# Side-chain requirements of a minibinder for a family 1 glycosyltransferase

The site on this glycosyltransferase family 1 protein from Micrococcaceae posed a mixed chemical problem. Backbone hydrogen-bonding groups, hydrophobic side chains and charges lay close together, and a binder had to repay the cost of stripping water from each polar group it covered.

Target sequence: MVRALEQRGHPCILFLYDRNDDDVSRHEAVIRHHWPTMDAEIRSATQGMDGIDAVVASSWPTAHVIAARAHRSIHRFYFIQDFEPYFYPRGALYTLAENSYRFGFATIALGDMIGGVLKAELGLIPEATVPFGCDTDIYHLVQGQHGRHGRSGVVFYAKRSVDRRGYVIAKMALEEFHTLRPDQEIHVYGDKTSGWSIPVTNHGNLSPQQLNELYNQTVAGLAISFTNISLVPGELLAAGNVPVLNESPFSSEELQNPDVVWAPASPRRLAAALAGVVGATDLDERAQRIAQRPRTDWSQSQAAFADIVESHCTGNSGGG

Starting sequence of the 64-residue minibinder: MLRIIIELDNRALKAIRRLAYQNPPLARSLGMDPDDFDPNDDDEDDGGSDPEEEARFLRAQLQG

Here is the predicted structure of the unmutated complex.
């Protein structure tokens, strides 16, 4: 979003919200190293908003800060990348996250799934949605992984401490899958497995390039999310890998791709789906077909976001 | 011309710190001890730290 706004002649300022340590200099140095062409100023979120036309919240805590501090002449946007109440048990933090959607911000959702959830849970229709992107320079089909070494087995992103990633259900599903297909390797990256009754290859933390290699070597990827669609399904598809995803409200509207395999979030049904995918007879032809489908990079999403900000700020009636 | 503030939340900042710790020469030059970074450091307000989700927040905002 920042680069698209800058290219249109709109100066950006990054406000760093860090409730634990407001070390702007260290964060700025890392940002400048990784995005050397970005011209945005970098400031503490404690600084004033004088001379500002618009402000963009990125999460429920930042929405609360903006609601308390922004002058009413400032156009307030909320970039909603997830339905954040689902990050918490029903309680105080769940309620504060919900309240953040009710300050009268112009709401822009990442994808149609979150648009559907906002409407169903809160009766809120976002002013717009913007598409997901994929890092197509990193995630792609790799030539020369052919014939002699073909694709085999399955891959799973493990995050043990984050329940919305479905580690417990995935463990049970992969244990059942091993019963169905003991000939298939199971690859895990991210957190190492603990207490599994089956053999797995633990890769630990992989670089994006190493992850693309693993996605090219495996047939299917188990990608569970109980919140928004993650980046994993799009990355799998770019590498010619078959995403096996849990069904959830509005998730199929986000991923209208015929190569995605949906199953109910039950261990048995996910295992059966994985077994069906690895049982196909022409895995390399399937991988080629999957990888050839068009995909959106992040530039399209960022351009769509910039269009909404410009339209709102130039044609508005003061809807904040 | 519009002057626009974009607020980066604590999850985006965790993703930025993770980038530094993946480059030890850079981290040391900034006085960032790799042993001070706990990839499993979850505050209750964050709802749990997920590197993949944090990377999504960062890419959607800063990817050019």
């Amino acid at each position: 979003m920042v680069r698209a706004l800058e290219q249109r002649g709109h100066p950006c300022i990054l406000f760093l919200y860090d409730r634990n340590d407001d070390d702007v200099s260290r964060h700025e140095a890392v940002i400048r190293h990784h995005w050397p062409t970005m011209d945005a100023e970098i400031r503490s979120a404690t600084q004033g908003m004088d001379g500002i036309d618009a402000v963009v919240a990125s999460s429920w805590p930042t929405a609360h800060v903006i609601a308390a501090r922004a002058h009413r002449s400032i156009h307030r946007f909320y970039f909603i990348q997830d339905f954040e109440p689902y990050f918490y048990p029903r309680g105080a933090l769940y309620t504060l996250a919900e309240n953040s959607y009710r300050f009268g911000f112009a709401t822009i959702a990442l994808g149609d799934m979150i648009g559907g959830v906002l409407k169903a849970e809160l009766g809120l229709i976002p002013e717009a949605t913007v598409p997901f992107g994929c890092d197509t320079d990193i995630y792609h089909l790799v030539q020369g992984q052919h014939g002699r070494h073909g694709r085999s087995g399955v891959v799973f992103y493990a995050k043990r401490s984050v329940d919305r990633r479905g580690y417990v259900i995935a463990k049970m599903a992969l244990e059942e899958f091993h019963t169905l297909r003991p000939d298939q390797e199971i690859h895990v990256y991210g957190d190492k497995t603990s207490g599994w009754s089956i053999p797995v290859t633990n890769h630990g933390n992989l670089s994006p390039q190493q992850l693309n290699e693993l996605y090219n070597q495996t047939v299917a990827g188990l990608a569970i999310s109980f919140t928004n669609i993650s980046l994993v399904p799009g990355e799998l598809l770019a590498a010619g890998n078959v995403p096996v995803l849990n069904e959830s409200p509005f998730s199929s509207e986000e991923l209208q791709n015929p190569d995605v395999v949906w199953a109910p979030a039950s261990p048995r049904r996910l295992a059966a789906a994985l077994a069906g995918v690895v049982g196909a007879t022409d895995l390399d032809e399937r991988a080629q077909r999957i990888a050839q489908r068009p995909r959106t990079d992040w530039s399209q999403s960022q351009a769509a976001f910039a269009d909404i900000v410009e339209s709102h700020c130039t044609g508005n009636s003061g809807g904040g | 011309m519009l002057r626009i503030i974009i607020e980066l939340d604590n999850r985006a900042l965790k993703a930025i710190r993770r980038l530094a710790y993946q480059n030890p020469p850079l981290a040391r030059s900034l006085g960032m001890d790799p042993d001070d970074f706990d990839p499993n450091d979850d505050d209750e307000d964050d709802g749990g730290s997920d590197p993949e989700e944090e990377a999504r927040f960062l890419r959607a905002q800063l990817q050019g």

All structures and effects described here were computational predictions, and none was confirmed by experiment. Each mutant was built on the template, meaning the best design up to that point, and compared with it.

## The first and third helices and the long loop

The first mutant had valine in place of Leu62, a residue of the binder's third helix that rested against target Val2, Leu14 and Trp35. Carrying this swap, the design was predicted to bind more weakly than the template, and leucine stayed. Valine touched target Trp35 and Met38 but lost Val2, Leu14 and a backbone hydrogen bond to Trp35, suggesting that it was too short for this hydrophobic patch.

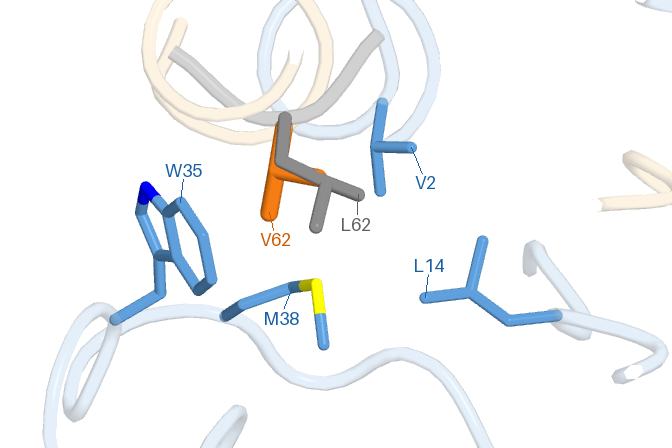
Valine (orange) in place of binder Leu62 (gray), with target Val2, Leu14, Trp35 and Met38 in blue. Dashes in these pictures mark polar contacts in a single prediction; the description keeps to bonds found in a majority of the models.

The next mutant combined tryptophan in place of Gly47 with serine in place of Arg56. The loop glycine's backbone had hydrogen-bonded to target Arg164, while the third-helix arginine had paired with target Asp82 and contacted Leu110, Ile229 and Leu231. Introduced into the template, the swaps produced a computed loss in binding and were dropped. Tryptophan lay against target Tyr88 and Pro89, and serine only grazed Leu231. The lost hydrogen bond and salt bridge were both plausible causes, so neither swap could be singled out.

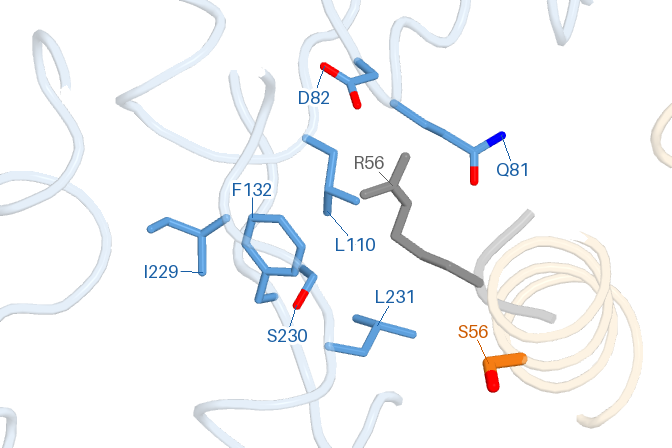
Serine in place of binder Arg56, near target Asp82, Leu110, Ile229 and Leu231.

Asparagine in place of Leu19 altered a first-helix residue that leaned on target His34 and Trp35. The mutant's predicted affinity came out behind the template's, so leucine was retained. Asparagine reached only His34, and its polar amide was probably a poor partner for the tryptophan ring.

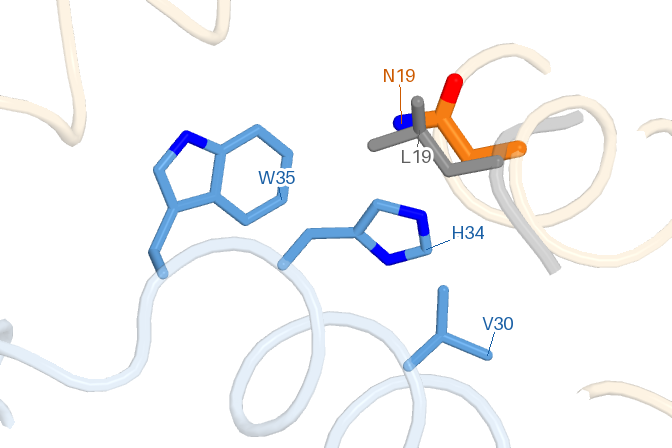
Asparagine in place of binder Leu19, beside target Val30, His34 and Trp35.

In the binder's long loop, proline was put in place of Asn40, which hydrogen-bonded to target Lys159. Modeling suggested that the binder retained about the same affinity, and the template stood. Proline found no consistent partner, so the bond was perhaps dispensable, or offset by contacts gained elsewhere.

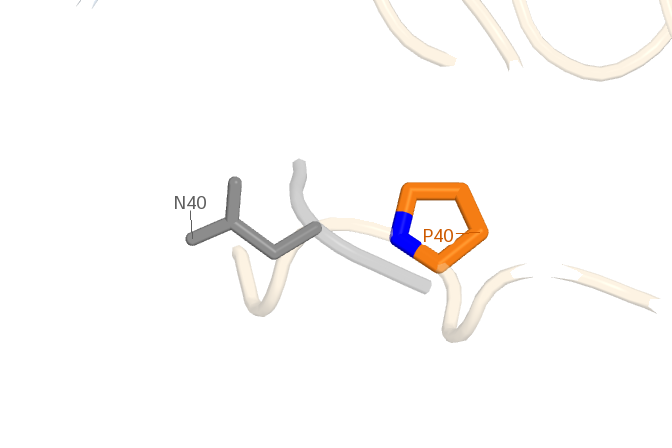
Proline in place of binder Asn40, with the earlier binder superimposed on the new pose.

Alanine was then tried in place of Glu52, a third-helix residue that contacted target Tyr157 and Ser230 and hydrogen-bonded to the Leu231 backbone. Once this swap was made, the modeled interaction was strengthened, and the mutant became the template. Alanine scarcely reached Tyr157, but binder Phe57 now met target Phe132, and binder Gln61 bonded to target Gln81. Removing a carboxylate that was costly to desolvate may have let the helix settle more favorably.

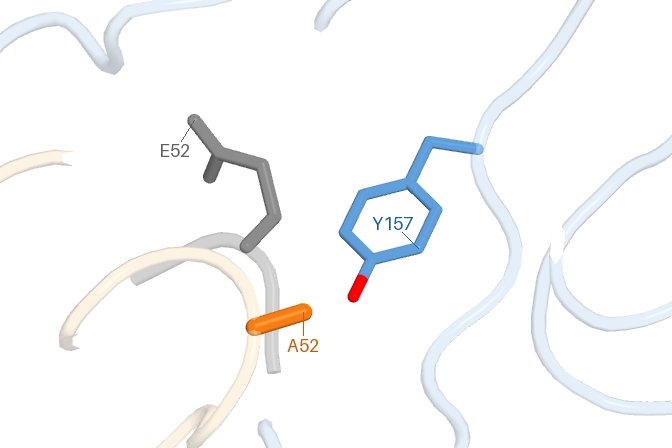
Alanine in place of binder Glu52 near target Tyr157, with the earlier binder superimposed on the new pose.

## The second helix and the strand

Arginine in place of Leu30 changed a second-helix residue that touched target Ala29 and bonded through its backbone to target Arg26. With this swap, the design was expected to be a weaker binder than the template, which was kept. Arginine still touched Ala29 but lost the backbone bond, possibly because its charge was unwelcome beside Arg26.

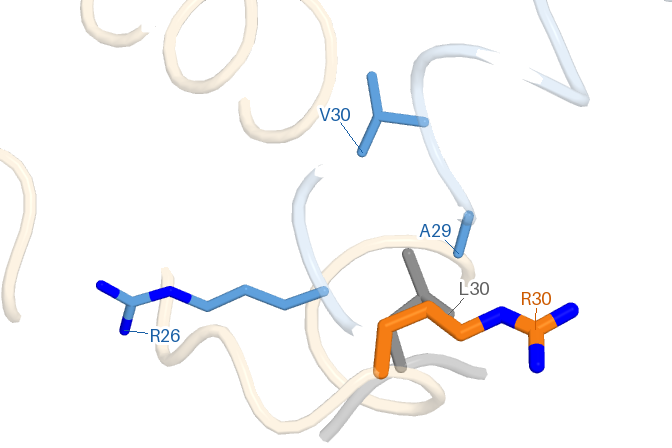
Arginine in place of binder Leu30, with target Arg26, Ala29 and Val30.

On the binder's strand, alanine went in place of Ile4, whose side chain sat among target Leu5, His10 and Ala54. The swap produced essentially no net change in predicted binding and was not adopted. Alanine gave up those contacts but preserved the backbone hydrogen bonds to target Pro11 and Ile13, suggesting that strand pairing mattered more here than bulk.

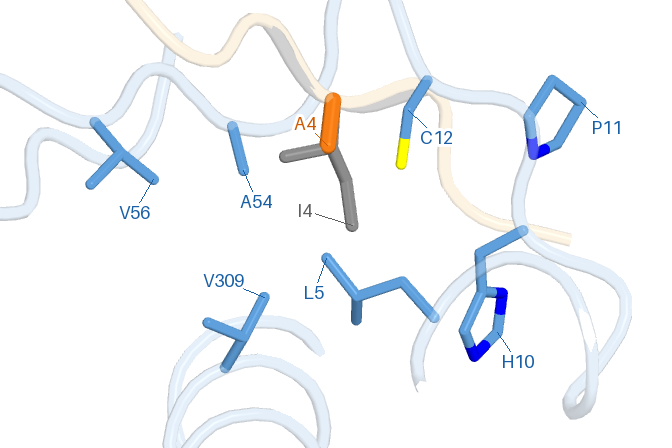
Alanine in place of binder Ile4, among target Leu5, His10, Pro11 and Ala54.

Another mutant carried asparagine in place of Leu26, which lay on the second helix against target His33. Set against the template, its computed affinity came out far behind, and it was discarded. Asparagine hardly touched His33, and hydrogen bonds from binder Asn23 to that histidine and from binder Leu30 to target Arg26 disappeared. A hydrophobic side chain here probably helped seat the whole segment.

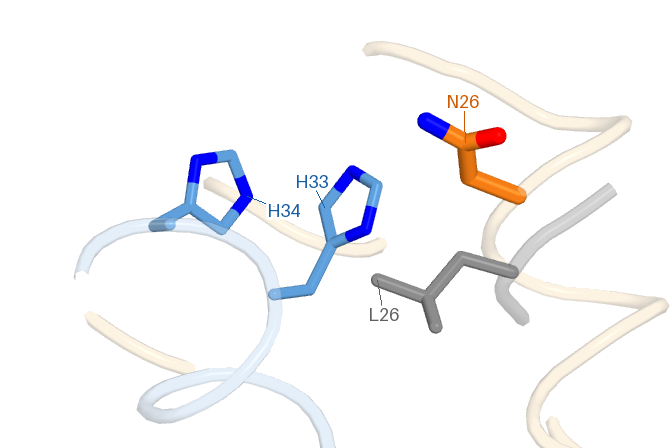
Asparagine in place of binder Leu26, next to target His33 and His34.

## The long loop and the helical faces

Leucine in place of Asp45 changed a loop residue that formed a salt bridge with target Arg19. The predicted effect on affinity was beneficial, and this mutant became the template. Leucine nestled against target Arg19, Trp60 and Leu93, while its backbone hydrogen-bonded to Tyr88. Covering this largely nonpolar patch was likely worth more than an ion pair competing with water.

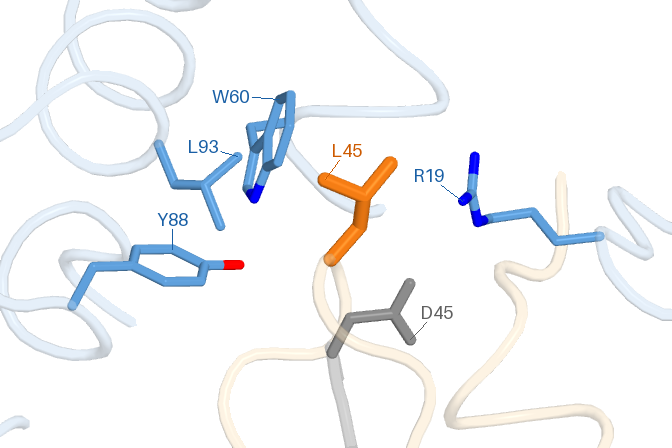
Leucine in place of binder Asp45, with target Arg19, Trp60, Tyr88 and Leu93.

Tyrosine in place of Phe57 added a hydroxyl to a third-helix ring that by then contacted target Leu110, Leu231 and Trp298. Modeling suggested that affinity was roughly maintained, and phenylalanine stayed. Tyrosine kept Leu110 and Leu231 and exchanged Trp298 for target Phe132, apparently an even trade of aromatic neighbors.

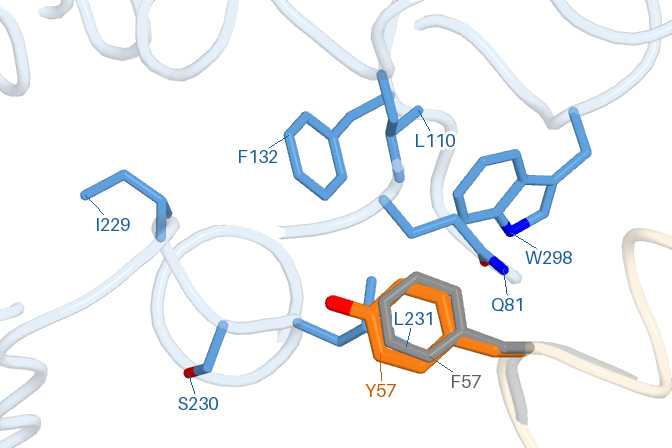
Tyrosine in place of binder Phe57, among target Leu110, Phe132, Leu231 and Trp298.

A double mutant had tyrosine in place of Arg18 and phenylalanine in place of Leu26. The first-helix arginine had only brushed target Asn205, and the leucine had rested on target His33. Once both swaps were made, the computed interaction was strengthened, and both entered the template. Tyrosine had no stable target contact, whereas phenylalanine spanned target Val30 and His33. That wider coverage was a plausible explanation, although this mutant could not separate the two contributions.

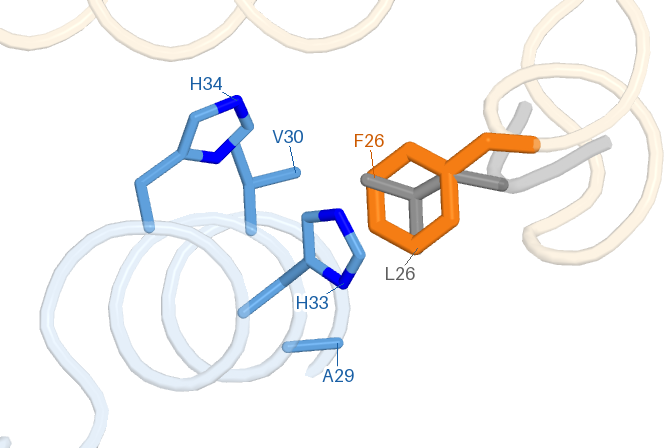
Phenylalanine in place of binder Leu26, beside target Ala29, Val30, His33 and His34.

Phenylalanine in place of Tyr18 was next paired with asparagine in place of Gly48. The tyrosine had lacked a regular partner, and the loop glycine's backbone had bonded to target Arg164. No appreciable effect on affinity was predicted, and neither swap was kept. Phenylalanine likewise found no lasting contact, while asparagine lost the bond and skimmed target Ser161, Val162 and Arg164. Unless the effects canceled, neither the hydroxyl nor that bond seemed to contribute much.

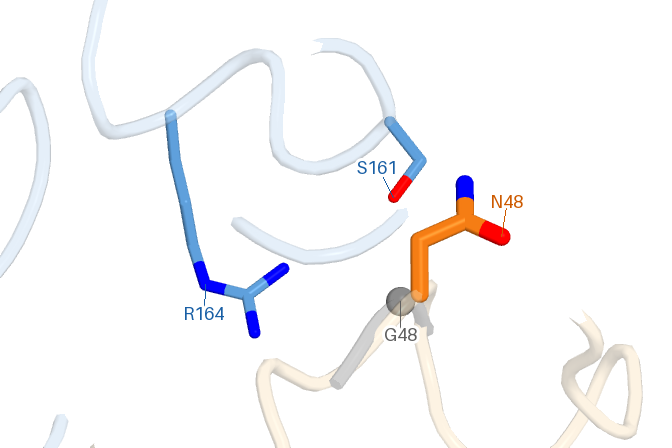
Asparagine in place of binder Gly48, near target Ser161 and Arg164.

## The chain ends and the second helix

Arginine in place of Ile5 was combined with serine in place of Gln61. The strand isoleucine had lain among target Ile13, Phe15, Met49, Ile52 and Val55. The third-helix glutamine had touched target Phe79 and made backbone bonds to target Met1 and Val2. Carrying both swaps, the design was predicted to bind more weakly, and it was set aside. Both positions kept their backbone bonds, and arginine added a hydrogen bond to the backbone of target Gly48, but their contacts with Ile13 and Phe79 were lost. A charge in a hydrophobic cluster, the shorter serine, or both may have been responsible.

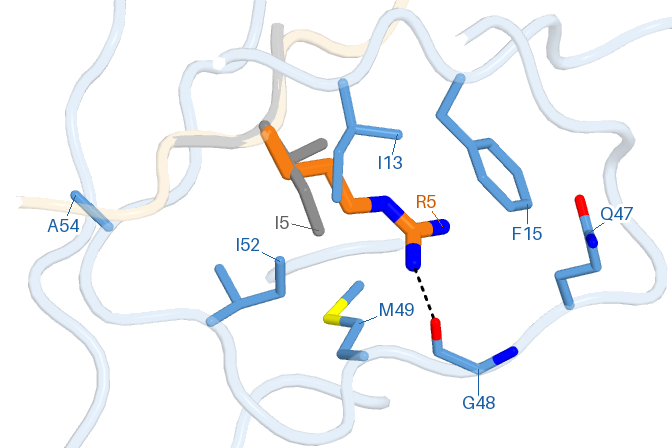
Arginine in place of binder Ile5, with target Ile13, Phe15, Gly48, Met49 and Ile52.

Isoleucine was put in place of Phe26, whose ring covered target Val30 and His33. Introduced into the template, it produced a loss in modeled binding and was not retained. Isoleucine reached only His33, which supported the inference that the ring's breadth mattered in addition to its hydrophobicity.

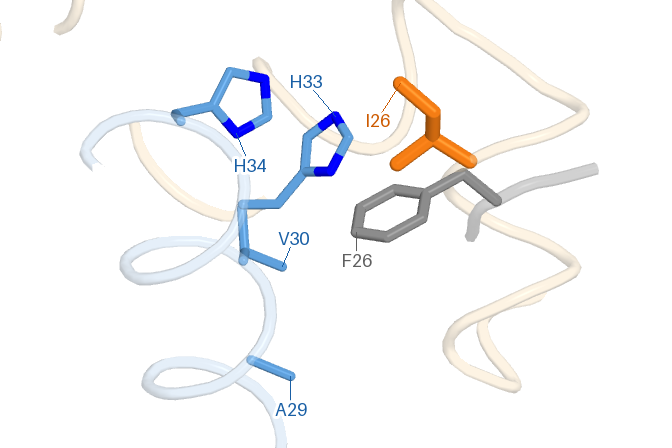
Isoleucine in place of binder Phe26, facing target Ala29, Val30, His33 and His34.

Methionine in place of Leu2 altered the residue just before the binder's strand, which contacted target His10, Asp53 and Cys313. The predicted affinity came out about even with the template's, and leucine remained. Methionine kept those neighbors and added target Glu310, so the two nonpolar side chains appeared to serve equally well.

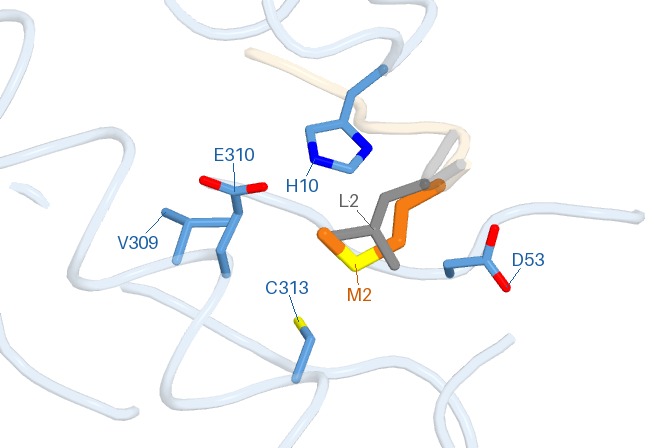
Methionine in place of binder Leu2, near target His10, Asp53, Glu310 and Cys313.

## The interface as a whole

The best design carried tyrosine in place of Arg18, phenylalanine in place of Leu26, leucine in place of Asp45 and alanine in place of Glu52. Its predicted binding was far better than that of the start, and its interface was modeled with confidence.

Final sequence: MLRIIIELDNRALKAIRYLAYQNPPFARSLGMDPDDFDPNDDDELDGGSDPAEEARFLRAQLQG

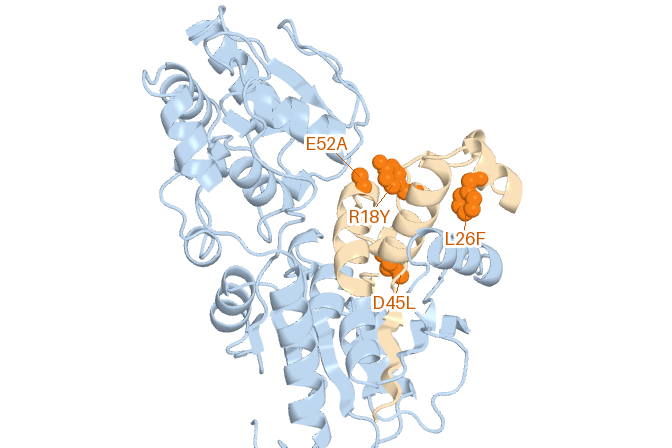
The final complex, with the target in pale blue, the binder in pale orange and side chains that differ from the start as orange spheres.

The predictions favored a binder whose strand, residues 3 to 8, paired with the target's backbone while its helices and loop supplied sizable hydrophobic side chains. On the binder, these were Leu19 and Leu62 around target Trp35, Phe26 across target Val30 and His33, Leu30 beside target Ala29, and Leu45 against target Trp60 and Leu93. Binder position 52 did better with small, neutral alanine than with glutamate, and position 57 accepted either aromatic ring tested. Positions 2, 4, 18, 40 and 48 tolerated the swaps tried.

The predictions argued against asparagine at binder position 19 and especially 26, a positive charge at 30, and smaller branched side chains at 26 and 62. They also favored keeping binder Ile5, Gly47, Arg56 and Gln61, although that evidence came only from paired swaps.